# Design review: a nanobody against an Actinomycetes DUF2218 domain-containing protein

Target sequence, possibly one domain of the full protein: MLQPMDGIMTSTAHVTSDRPMRYGKQLASHFSHKIEASWNKDSATGTAVFPIADTSDSVRCDMSADEGQLVLVLNGPAEHIGQFEEIVARHLLRFAKPGELEVTFVRDNGESSAFVYEEE

Starting nanobody: QVQLQESGGGLVQPGGSLRLSCAASGFTVSMSAMSWVRQAPGEGREWVSFILPKTGDTYYADSVKGRFTIARDNVKNTLYLLMDSLKSDDTAVYYCAKGKGRAGMNDPGYWGQGTQVTVSS

Predicted structure:
């Protein structure tokens, strides 16, 4: 094979929260200042599209609020997925109190990453 | 002041078991995201396992799944790594680590000095 296979990775986080609608809207609104991002209150879903510097590629984040959780699905080039896991998780955690949220992304290859906000 | 002190390493034959301990002070282990990281000679550091404070959910690198178990003892304020079915590839210095601020668990802010595990046939 002359090029890497697919190279697209999907990474999913199920963030337990008693206010997933609020966090989803807040997250999408925050990103909309810099990138294409939006929240649809009626469907309780949102999107953010992160351009990858110096390429024509992007990482897409689909957000959906359900009772008891906010679901975040990242899809994009595998070599960049970790970068945007961190960006999304760290921004979401900024809206929360220390210890309130735990964000764990699980990729379709089984790898995972976790992010927390702890007092220093 | 956050302090982490690993112990329990040693020389073991393949197929053997060890329990590593990480005595912590300056914070409560069960209230923190905790991890084990290892470094083999001449290699970079490799994430091994972590445990989330709120849920207690545990995660393992593929290379150790089914053989290693991360655990906490709230009374002793201690993190453990129970290692079974050890292989020569597990030879490394093992570090206990704690998250800092808004940190990823593969990217801890505090760690100890490490304990050597050597698996030799």
């Amino acid at each position: 094979m002359l090029q890497p296979m697919d190279g697209i990775m999907t990474s999913t986080a199920h963030v337990t929260s008693d206010r997933p609608m609020r966090y989803g809207k807040q997250l999408a609104s925050h990103f909309s200042h810099k990138i294409e991002a939006s929240w649809n209150k009626d469907s309780a879903t949102g999107t953010a599209v992160f351009p990858i510097a110096d390429t024509s590629d992007s990482v897409r984040c689909d957000m959906s609020a359900d009772e008891g959780q906010l679901v975040l699905v990242l899809n994009g080039p595998a070599e960049h997925i970790g970068q945007f896991e961190e960006i999304v998780a760290r921004h979401l955690l900024r809206f929360a109190k220390p210890g309130e949220l735990e964000v764990t992304f699980v990729r379709d290859n089984g790898e995972s990453s976790a992010f927390v906000y702890e007092e220093e | 002041q956050v302090q982490l002190q690993e112990s329990g390493g040693g020389l073991v034959q393949p197929g053997g078991s060890l329990r590593l301990s990480c005595a912590a002070s300056g914070f409560t282990v069960s209230m923190s995201a905790m991890s084990w990281v290892r470094q083999a000679p001449g290699e970079g550091r490799e994430w091994v396992s972590f445990i989330l404070p709120k849920t207690g959910d545990t995660y393992y690198a593929d290379s150790v799944k089914g053989r290693f178990t991360i655990a906490r003892d709230n009374v002793k304020n201690t993190l453990y790594l129970l290692m079974d079915s050890l292989k020569s590839d597990d030879t490394a210095v093992y570090y206990c680590a704690k998250g800092k601020g808004r940190a990823g668990m593969n990217d801890p802010g505090y760690w100890g000095q490490g304990t050597q595990v050597t698996v030799s046939s």

The site on this DUF2218 protein combined strand residues, notably T104 and S112 to Y117, with a helical patch at R90, L93 and R94 and the acidic loop residues E100, E102, E118 and E120. In the starting design, the binder's CDR3 ran along target A114 to E118, pairing backbone to backbone. CDR2 gathered around target E102 and reached across the strands, while CDR1 met target V116 and E118.

All structures and binding changes here were predicted by computer, not measured in the lab. Numbering is sequential along each chain and follows no antibody scheme. Below, residues belong to the binder unless identified as the target's.

## CDR2 at the acidic loop and CDR3 along the strand

With T55→S + N106→L, the binder was predicted to hold the target less tightly than the starting design did. T55 in CDR2 had hydrogen-bonded to target E102 through both backbone and side chain, whereas N106 in CDR3 had no consistent partner. The candidate could not be placed reliably on the target, so its contacts could not show which change was responsible. The starting design was kept.

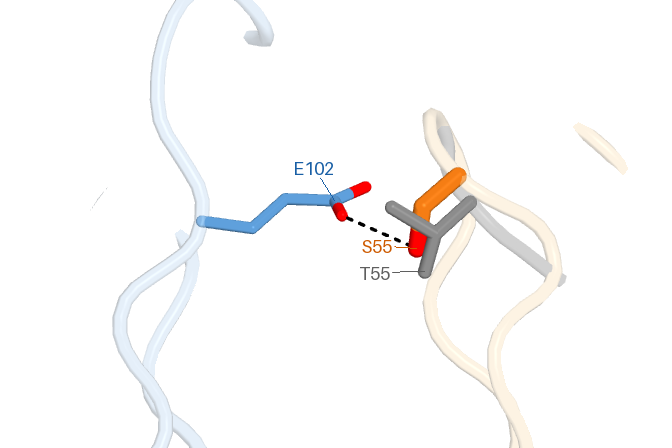
T55→S beside target E102, with the old side chain in gray, the new one in orange and target residues in blue. Only one of the repeated predictions is pictured each time, with dashes for its possible hydrogen bonds; only those that persist from model to model count as bonds in the text.

G99→V + M105→I, both in CDR3, made for a stronger predicted binder than the starting design. G99 had only grazed target E118, but valine rested against target V116. Isoleucine preserved methionine's backbone pairing and packing with target A114. The added nonpolar contact may have helped, as may the preference of both β-branched residues for an extended backbone, though neither change was tested alone. Both were carried forward.

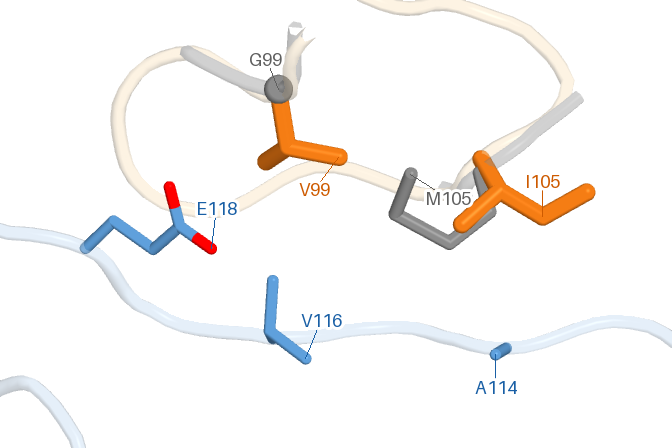
G99→V + M105→I with target A114, V116 and E118.

For G101→W + G104→M, modelled binding deteriorated sharply against the best design so far. G101 had paired with the backbone of target E118, and G104 had lain just within reach of target A114 and F115. No dependable binding arrangement emerged for the candidate. Replacing both glycines with bulky residues may have crowded CDR3 or altered its shape, and the pair was dropped.

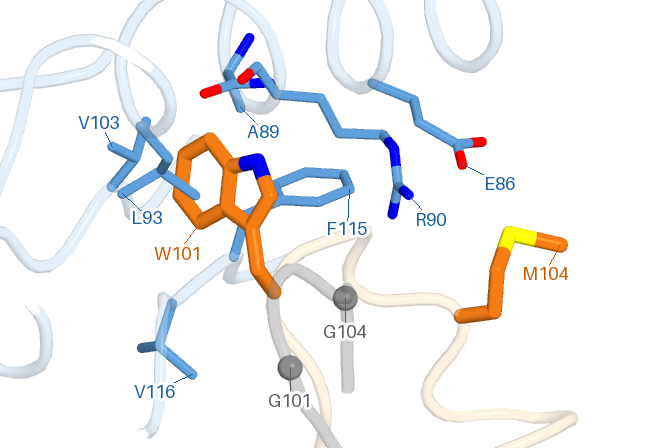
G101→W + G104→M laid onto the earlier design's pose, with target residues including R90, L93, F115 and V116.

## CDR3 at the helical patch

With R102→M, the binder appeared to grip the target more tightly in the prediction. Arginine had lain against target L93, R94 and Y117, with a backbone hydrogen bond to target R90. Methionine retained all of this and also packed against that R90. A flexible, uncharged side chain plausibly suited a hydrophobic patch flanked by arginines better than another positive charge did. M102 joined V99 and I105 in the best design so far.

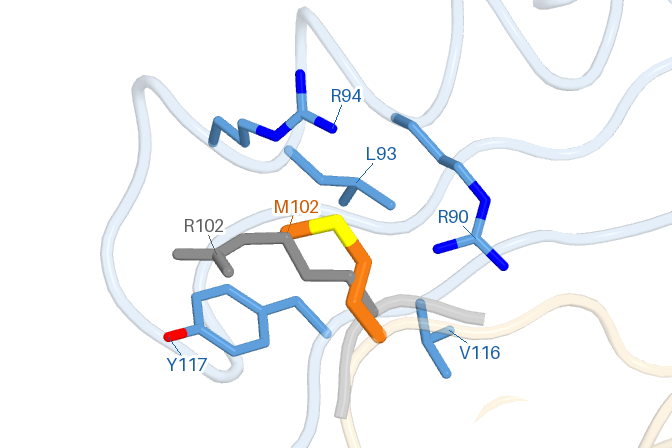
R102→M among target R90, L93, R94, V116 and Y117.

S32→A + M102→R left the binder much weaker in the model than the best design so far. In CDR1, alanine gave up serine's hydrogen bond to target E118 and only brushed it. The returning arginine kept its backbone bond but lost packing against target R90 and R94, and F50 also lost contact with target T104 and S112. Undoing the methionine probably explained part of the decline, while the share due to A32 remained unknown.

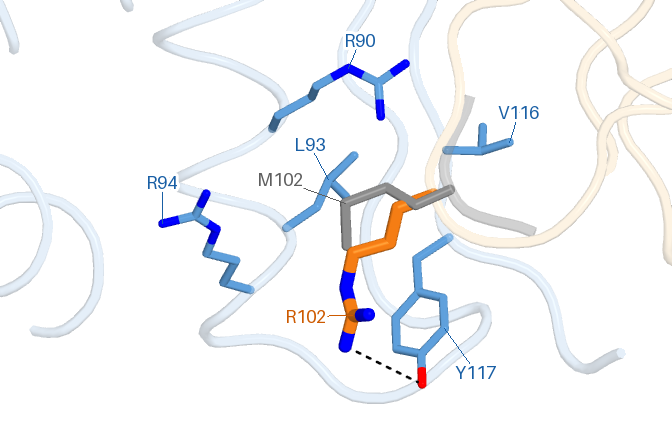
M102→R with target R90, L93, R94, V116 and Y117.

The computed verdict on M102→R + A103→V was a steep fall in binding. Here arginine lay against target R94 and Y117, without the hydrogen bond to target R90 or the packing on target R90 and L93. Valine maintained alanine's backbone pairing with target V116. Its branched side chain may have disturbed the neighbouring arginine, but the two effects could not be separated. The best design so far kept M102 and A103.

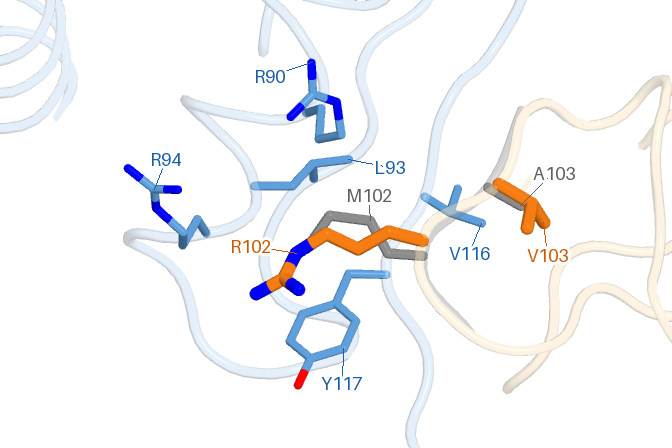
M102→R + A103→V with target R90, L93, R94, V116 and Y117.

## The strands and their flanking loops

With Y59→L, the binder was expected to bind less tightly. This CDR2 tyrosine had rested on target T104 and S112, whereas leucine only skimmed those residues and target S113 and A114. F50 lost its own contacts with target T104 and S112 as well. The broad ring seemed both to cover the strand surface and to support F50, so tyrosine stayed.

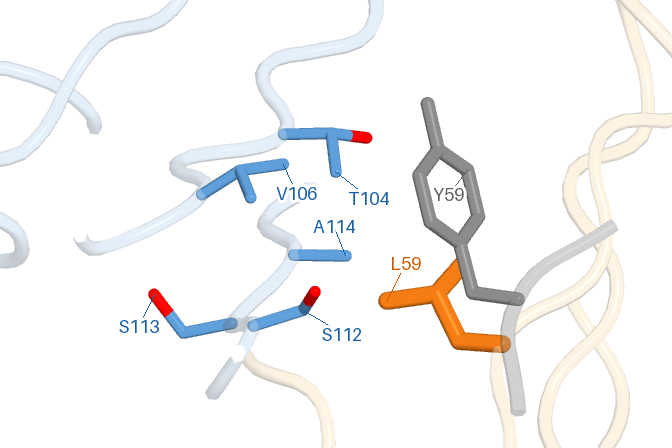
Y59→L over target T104, V106, S112, S113 and A114.

A103→Y produced a far weaker predicted binder than the best design so far. The backbone hydrogen bond to target V116 survived, and the ring gained no contact, so the contacts alone did not explain the loss. One possibility was that a large side chain fitted poorly where CDR3 lay close to the strand. Alanine was retained.

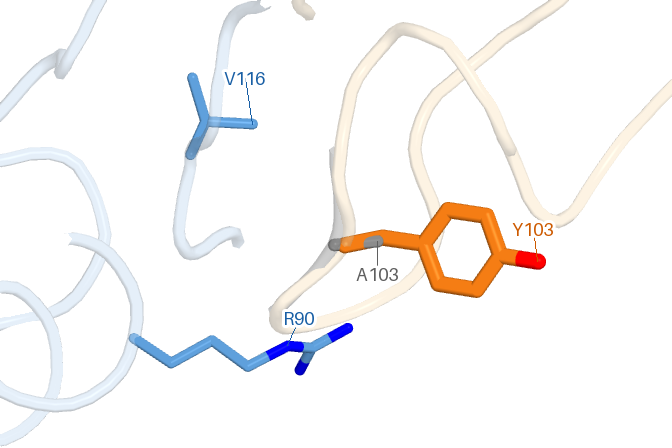
A103→Y near target R90 and V116.

For L52→N, the prediction was that binding deteriorated greatly. L52 in CDR2 had leaned on target E102, and with asparagine the binder had no trustworthy placement. Although glutamate ends in a charge, its methylene groups offer a nonpolar surface. Leucine may have covered that surface or helped shape CDR2 in a way that a polar amide could not. The change was set aside.

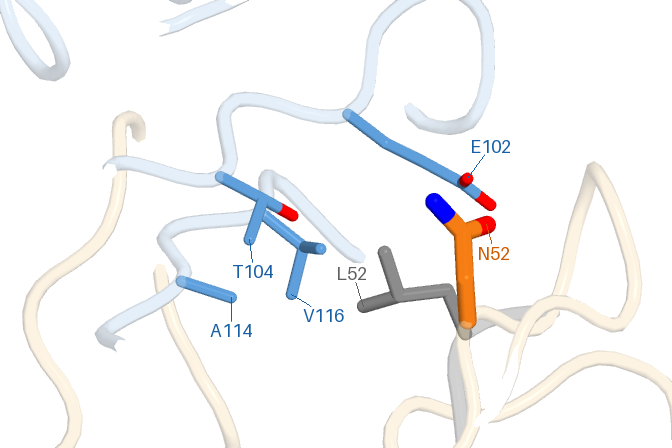
L52→N laid onto the earlier design's pose, with target E102, T104, A114 and V116.

With G104→R, the modelled binder held the target less tightly. Arginine packed against target F115, which glycine had scarcely reached, and I105 gained contact with target V116. These gains did not account for the outcome. Losing glycine's backbone freedom may have cost more than the extra packing returned, and G104 stayed.

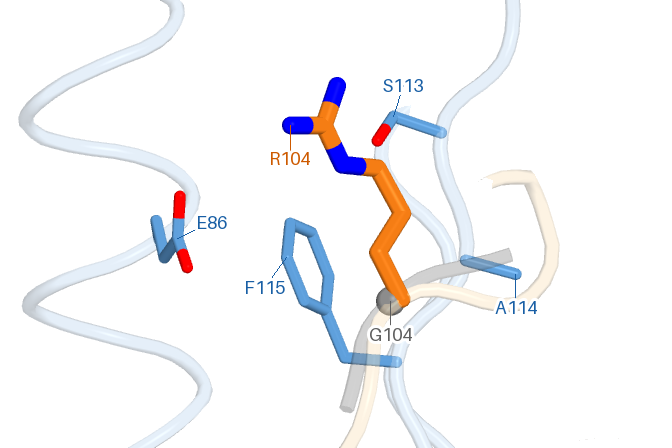
G104→R with target E86, S113, A114 and F115.

S32→Q + A103→L greatly reduced predicted affinity relative to the best design so far. Serine had hydrogen-bonded to target E118, and alanine had paired with the backbone of target V116. The candidate's position was too uncertain to assign new contacts. Crowding at 103 would agree with the tyrosine result, but the longer glutamine could also have contributed. Neither change was kept.

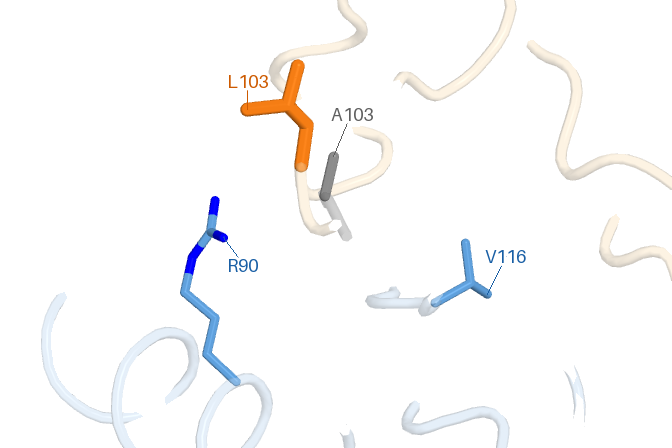
A103→L near target R90 and V116.

The result for G101→V was a large drop in computed binding. Glycine had made backbone hydrogen bonds to target E118 and E120, while the valine candidate yielded no reliable complex. Branching so near the main chain may have restricted the shape CDR3 needed to meet this acidic loop. Glycine remained in place.

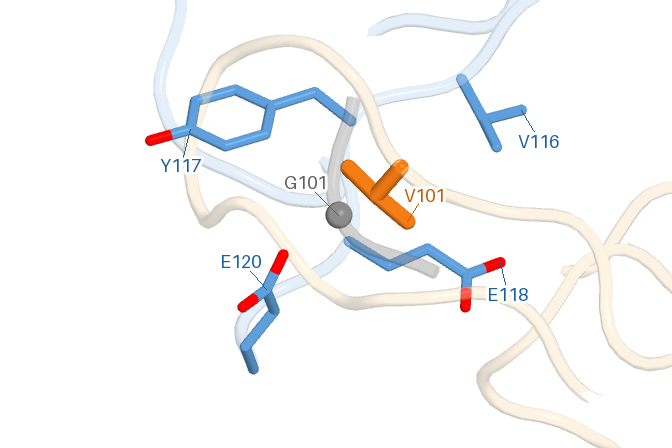
G101→V laid onto the earlier design's pose, with target V116, Y117, E118 and E120.

With T55→Q + G104→M, the binder was predicted to bind much less tightly. Glutamine lost threonine's hydrogen bonds to target E102 and found no lasting replacement. Methionine settled against target F115, while F50 lost contact with target T104 and S112. Glutamine was perhaps too long to stand in for a short hydroxyl side chain, although replacing G104 had also been unfavorable with arginine. Both changes were discarded.

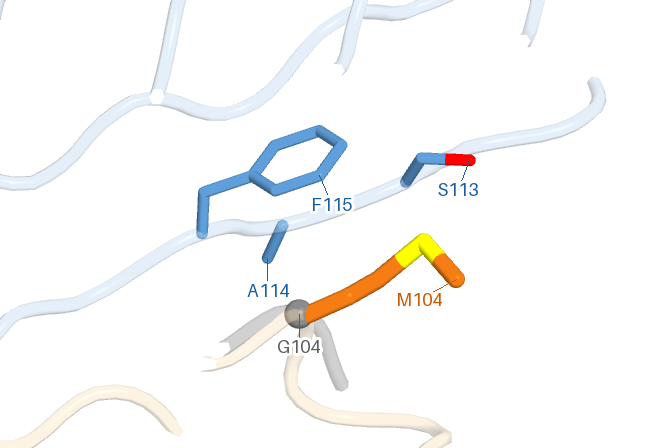
G104→M beside target S113, A114 and F115.

A33→V rendered the binder far weaker, by prediction, than the best design so far. This CDR1 alanine had sat against target V116 while its backbone bonded to target E118. With valine, the binding arrangement was unresolved. A space that suited a methyl group may have been too tight for a branched side chain, and alanine stayed.

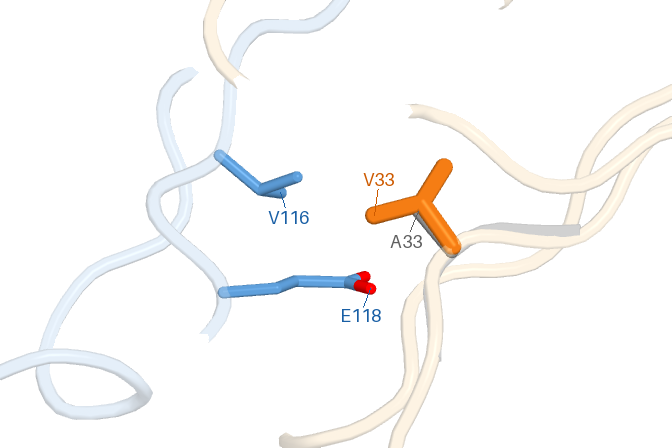
A33→V laid onto the earlier design's pose, with target V116 and E118.

For F50→Y + G101→R, expected binding declined. In CDR2, tyrosine kept the contact with target A114 and hydrogen-bonded to target S112, but gave up phenylalanine's packing on target T104 and S112. Arginine preserved the backbone pairing with target E118 and added a hydrogen bond to that backbone, a salt bridge to target E120, and packing against both residues and target Y117.

Elsewhere, M31 reached target E119, L52 reached target A114 and P53 reached target V116. However, V99 came away from target V116, and M102 stopped packing on target R90. The rearrangement may have traded well-fitted packing for less useful contacts, though neither change could be blamed alone. The pair was not carried forward.

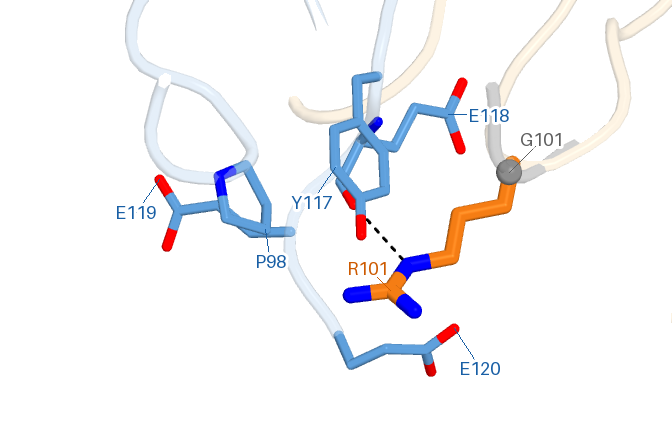
G101→R with target P98, Y117, E118, E119 and E120.

With F50→M, the binder's computed hold on the target was much looser. Phenylalanine had spanned target T104, S112 and A114, and methionine reached only the last of these. Hydrophobicity alone seemed insufficient here, probably because a flat, rigid ring covered the strands better than a narrow, flexible chain. F50 was retained.

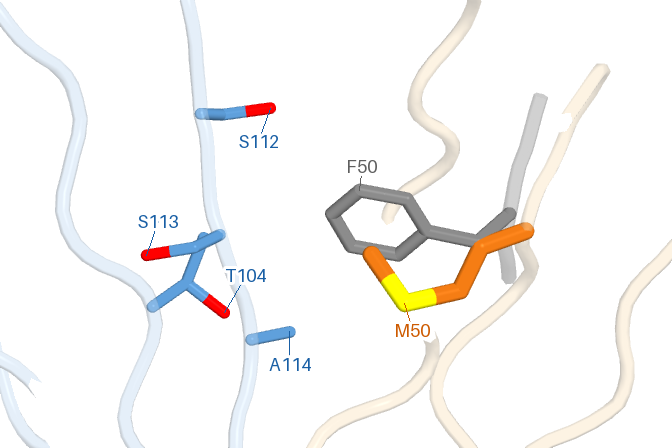
F50→M over target T104, S112, S113 and A114.

## The target's E102 loop and helix

T55→S raised predicted affinity relative to the best design so far and was carried forward. Serine made the same backbone and side-chain hydrogen bonds to target E102 as threonine, so the contacts did not explain the gain. Removing the methyl group may have let the hydroxyl settle more easily. The result cast suspicion on N106→L in the earlier pairing, although that candidate had been built on a different CDR3.

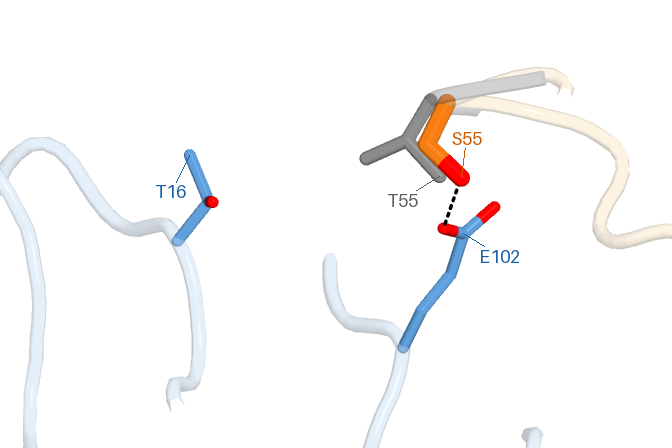
T55→S with target T16 and E102.

For M102→W, modelled binding deteriorated severely against the best design so far. Tryptophan still lay against target R90, L93 and Y117, but lost the packing on target R94 and the backbone hydrogen bond to target R90. The rigid indole probably could not follow the patch as methionine had without shifting the backbone. Methionine stayed.

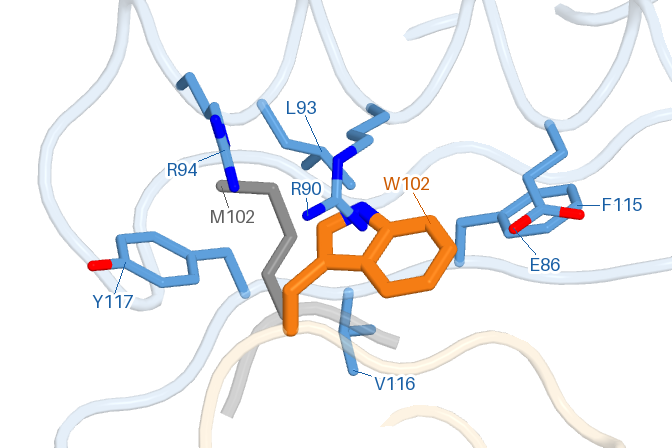
M102→W among target residues including R90, L93, R94 and Y117.

## The whole interface

The best design overall carried T55→S + G99→V + R102→M + M105→I. It was predicted to bind far better than the starting design, and its interface was modelled with confidence.

Final nanobody: QVQLQESGGGLVQPGGSLRLSCAASGFTVSMSAMSWVRQAPGEGREWVSFILPKSGDTYYADSVKGRFTIARDNVKNTLYLLMDSLKSDDTAVYYCAKVKGMAGINDPGYWGQGTQVTVSS

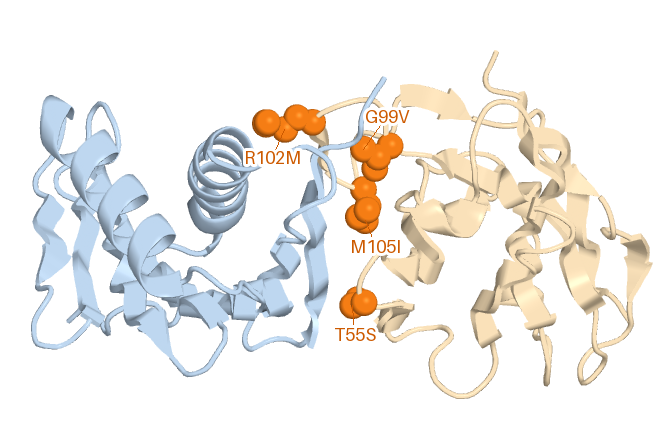
The final complex, with the target in pale blue, the binder in pale orange and the side chains changed from the start as orange spheres.

The predictions favored a CDR3 that followed the target strand closely, with G101, A103 and I105 pairing with the backbones of target E118, V116 and A114, respectively. V99 added packing against target V116 and E118, although its benefit was seen only together with I105. K98 formed a salt bridge with target E118 but was never varied. At the helical patch, flexible, neutral M102 was preferred to arginine or tryptophan.

In CDR2, the predictions favored aromatic F50 and Y59 over the strands, and nonpolar L52 and a short hydroxyl side chain at 55, preferably serine, beside target E102. The unvaried K54 also bonded to target E100 and E102. In CDR1, they favored small A33 against target V116.

They argued against enlarging positions 33, 101, 103 or 104, removing the rings at 50 or 59, and putting a polar amide at 52. Additional contacts, even a salt bridge, did not ensure better predicted binding, and every change that was carried forward preserved the hydrogen bonds already made at its position.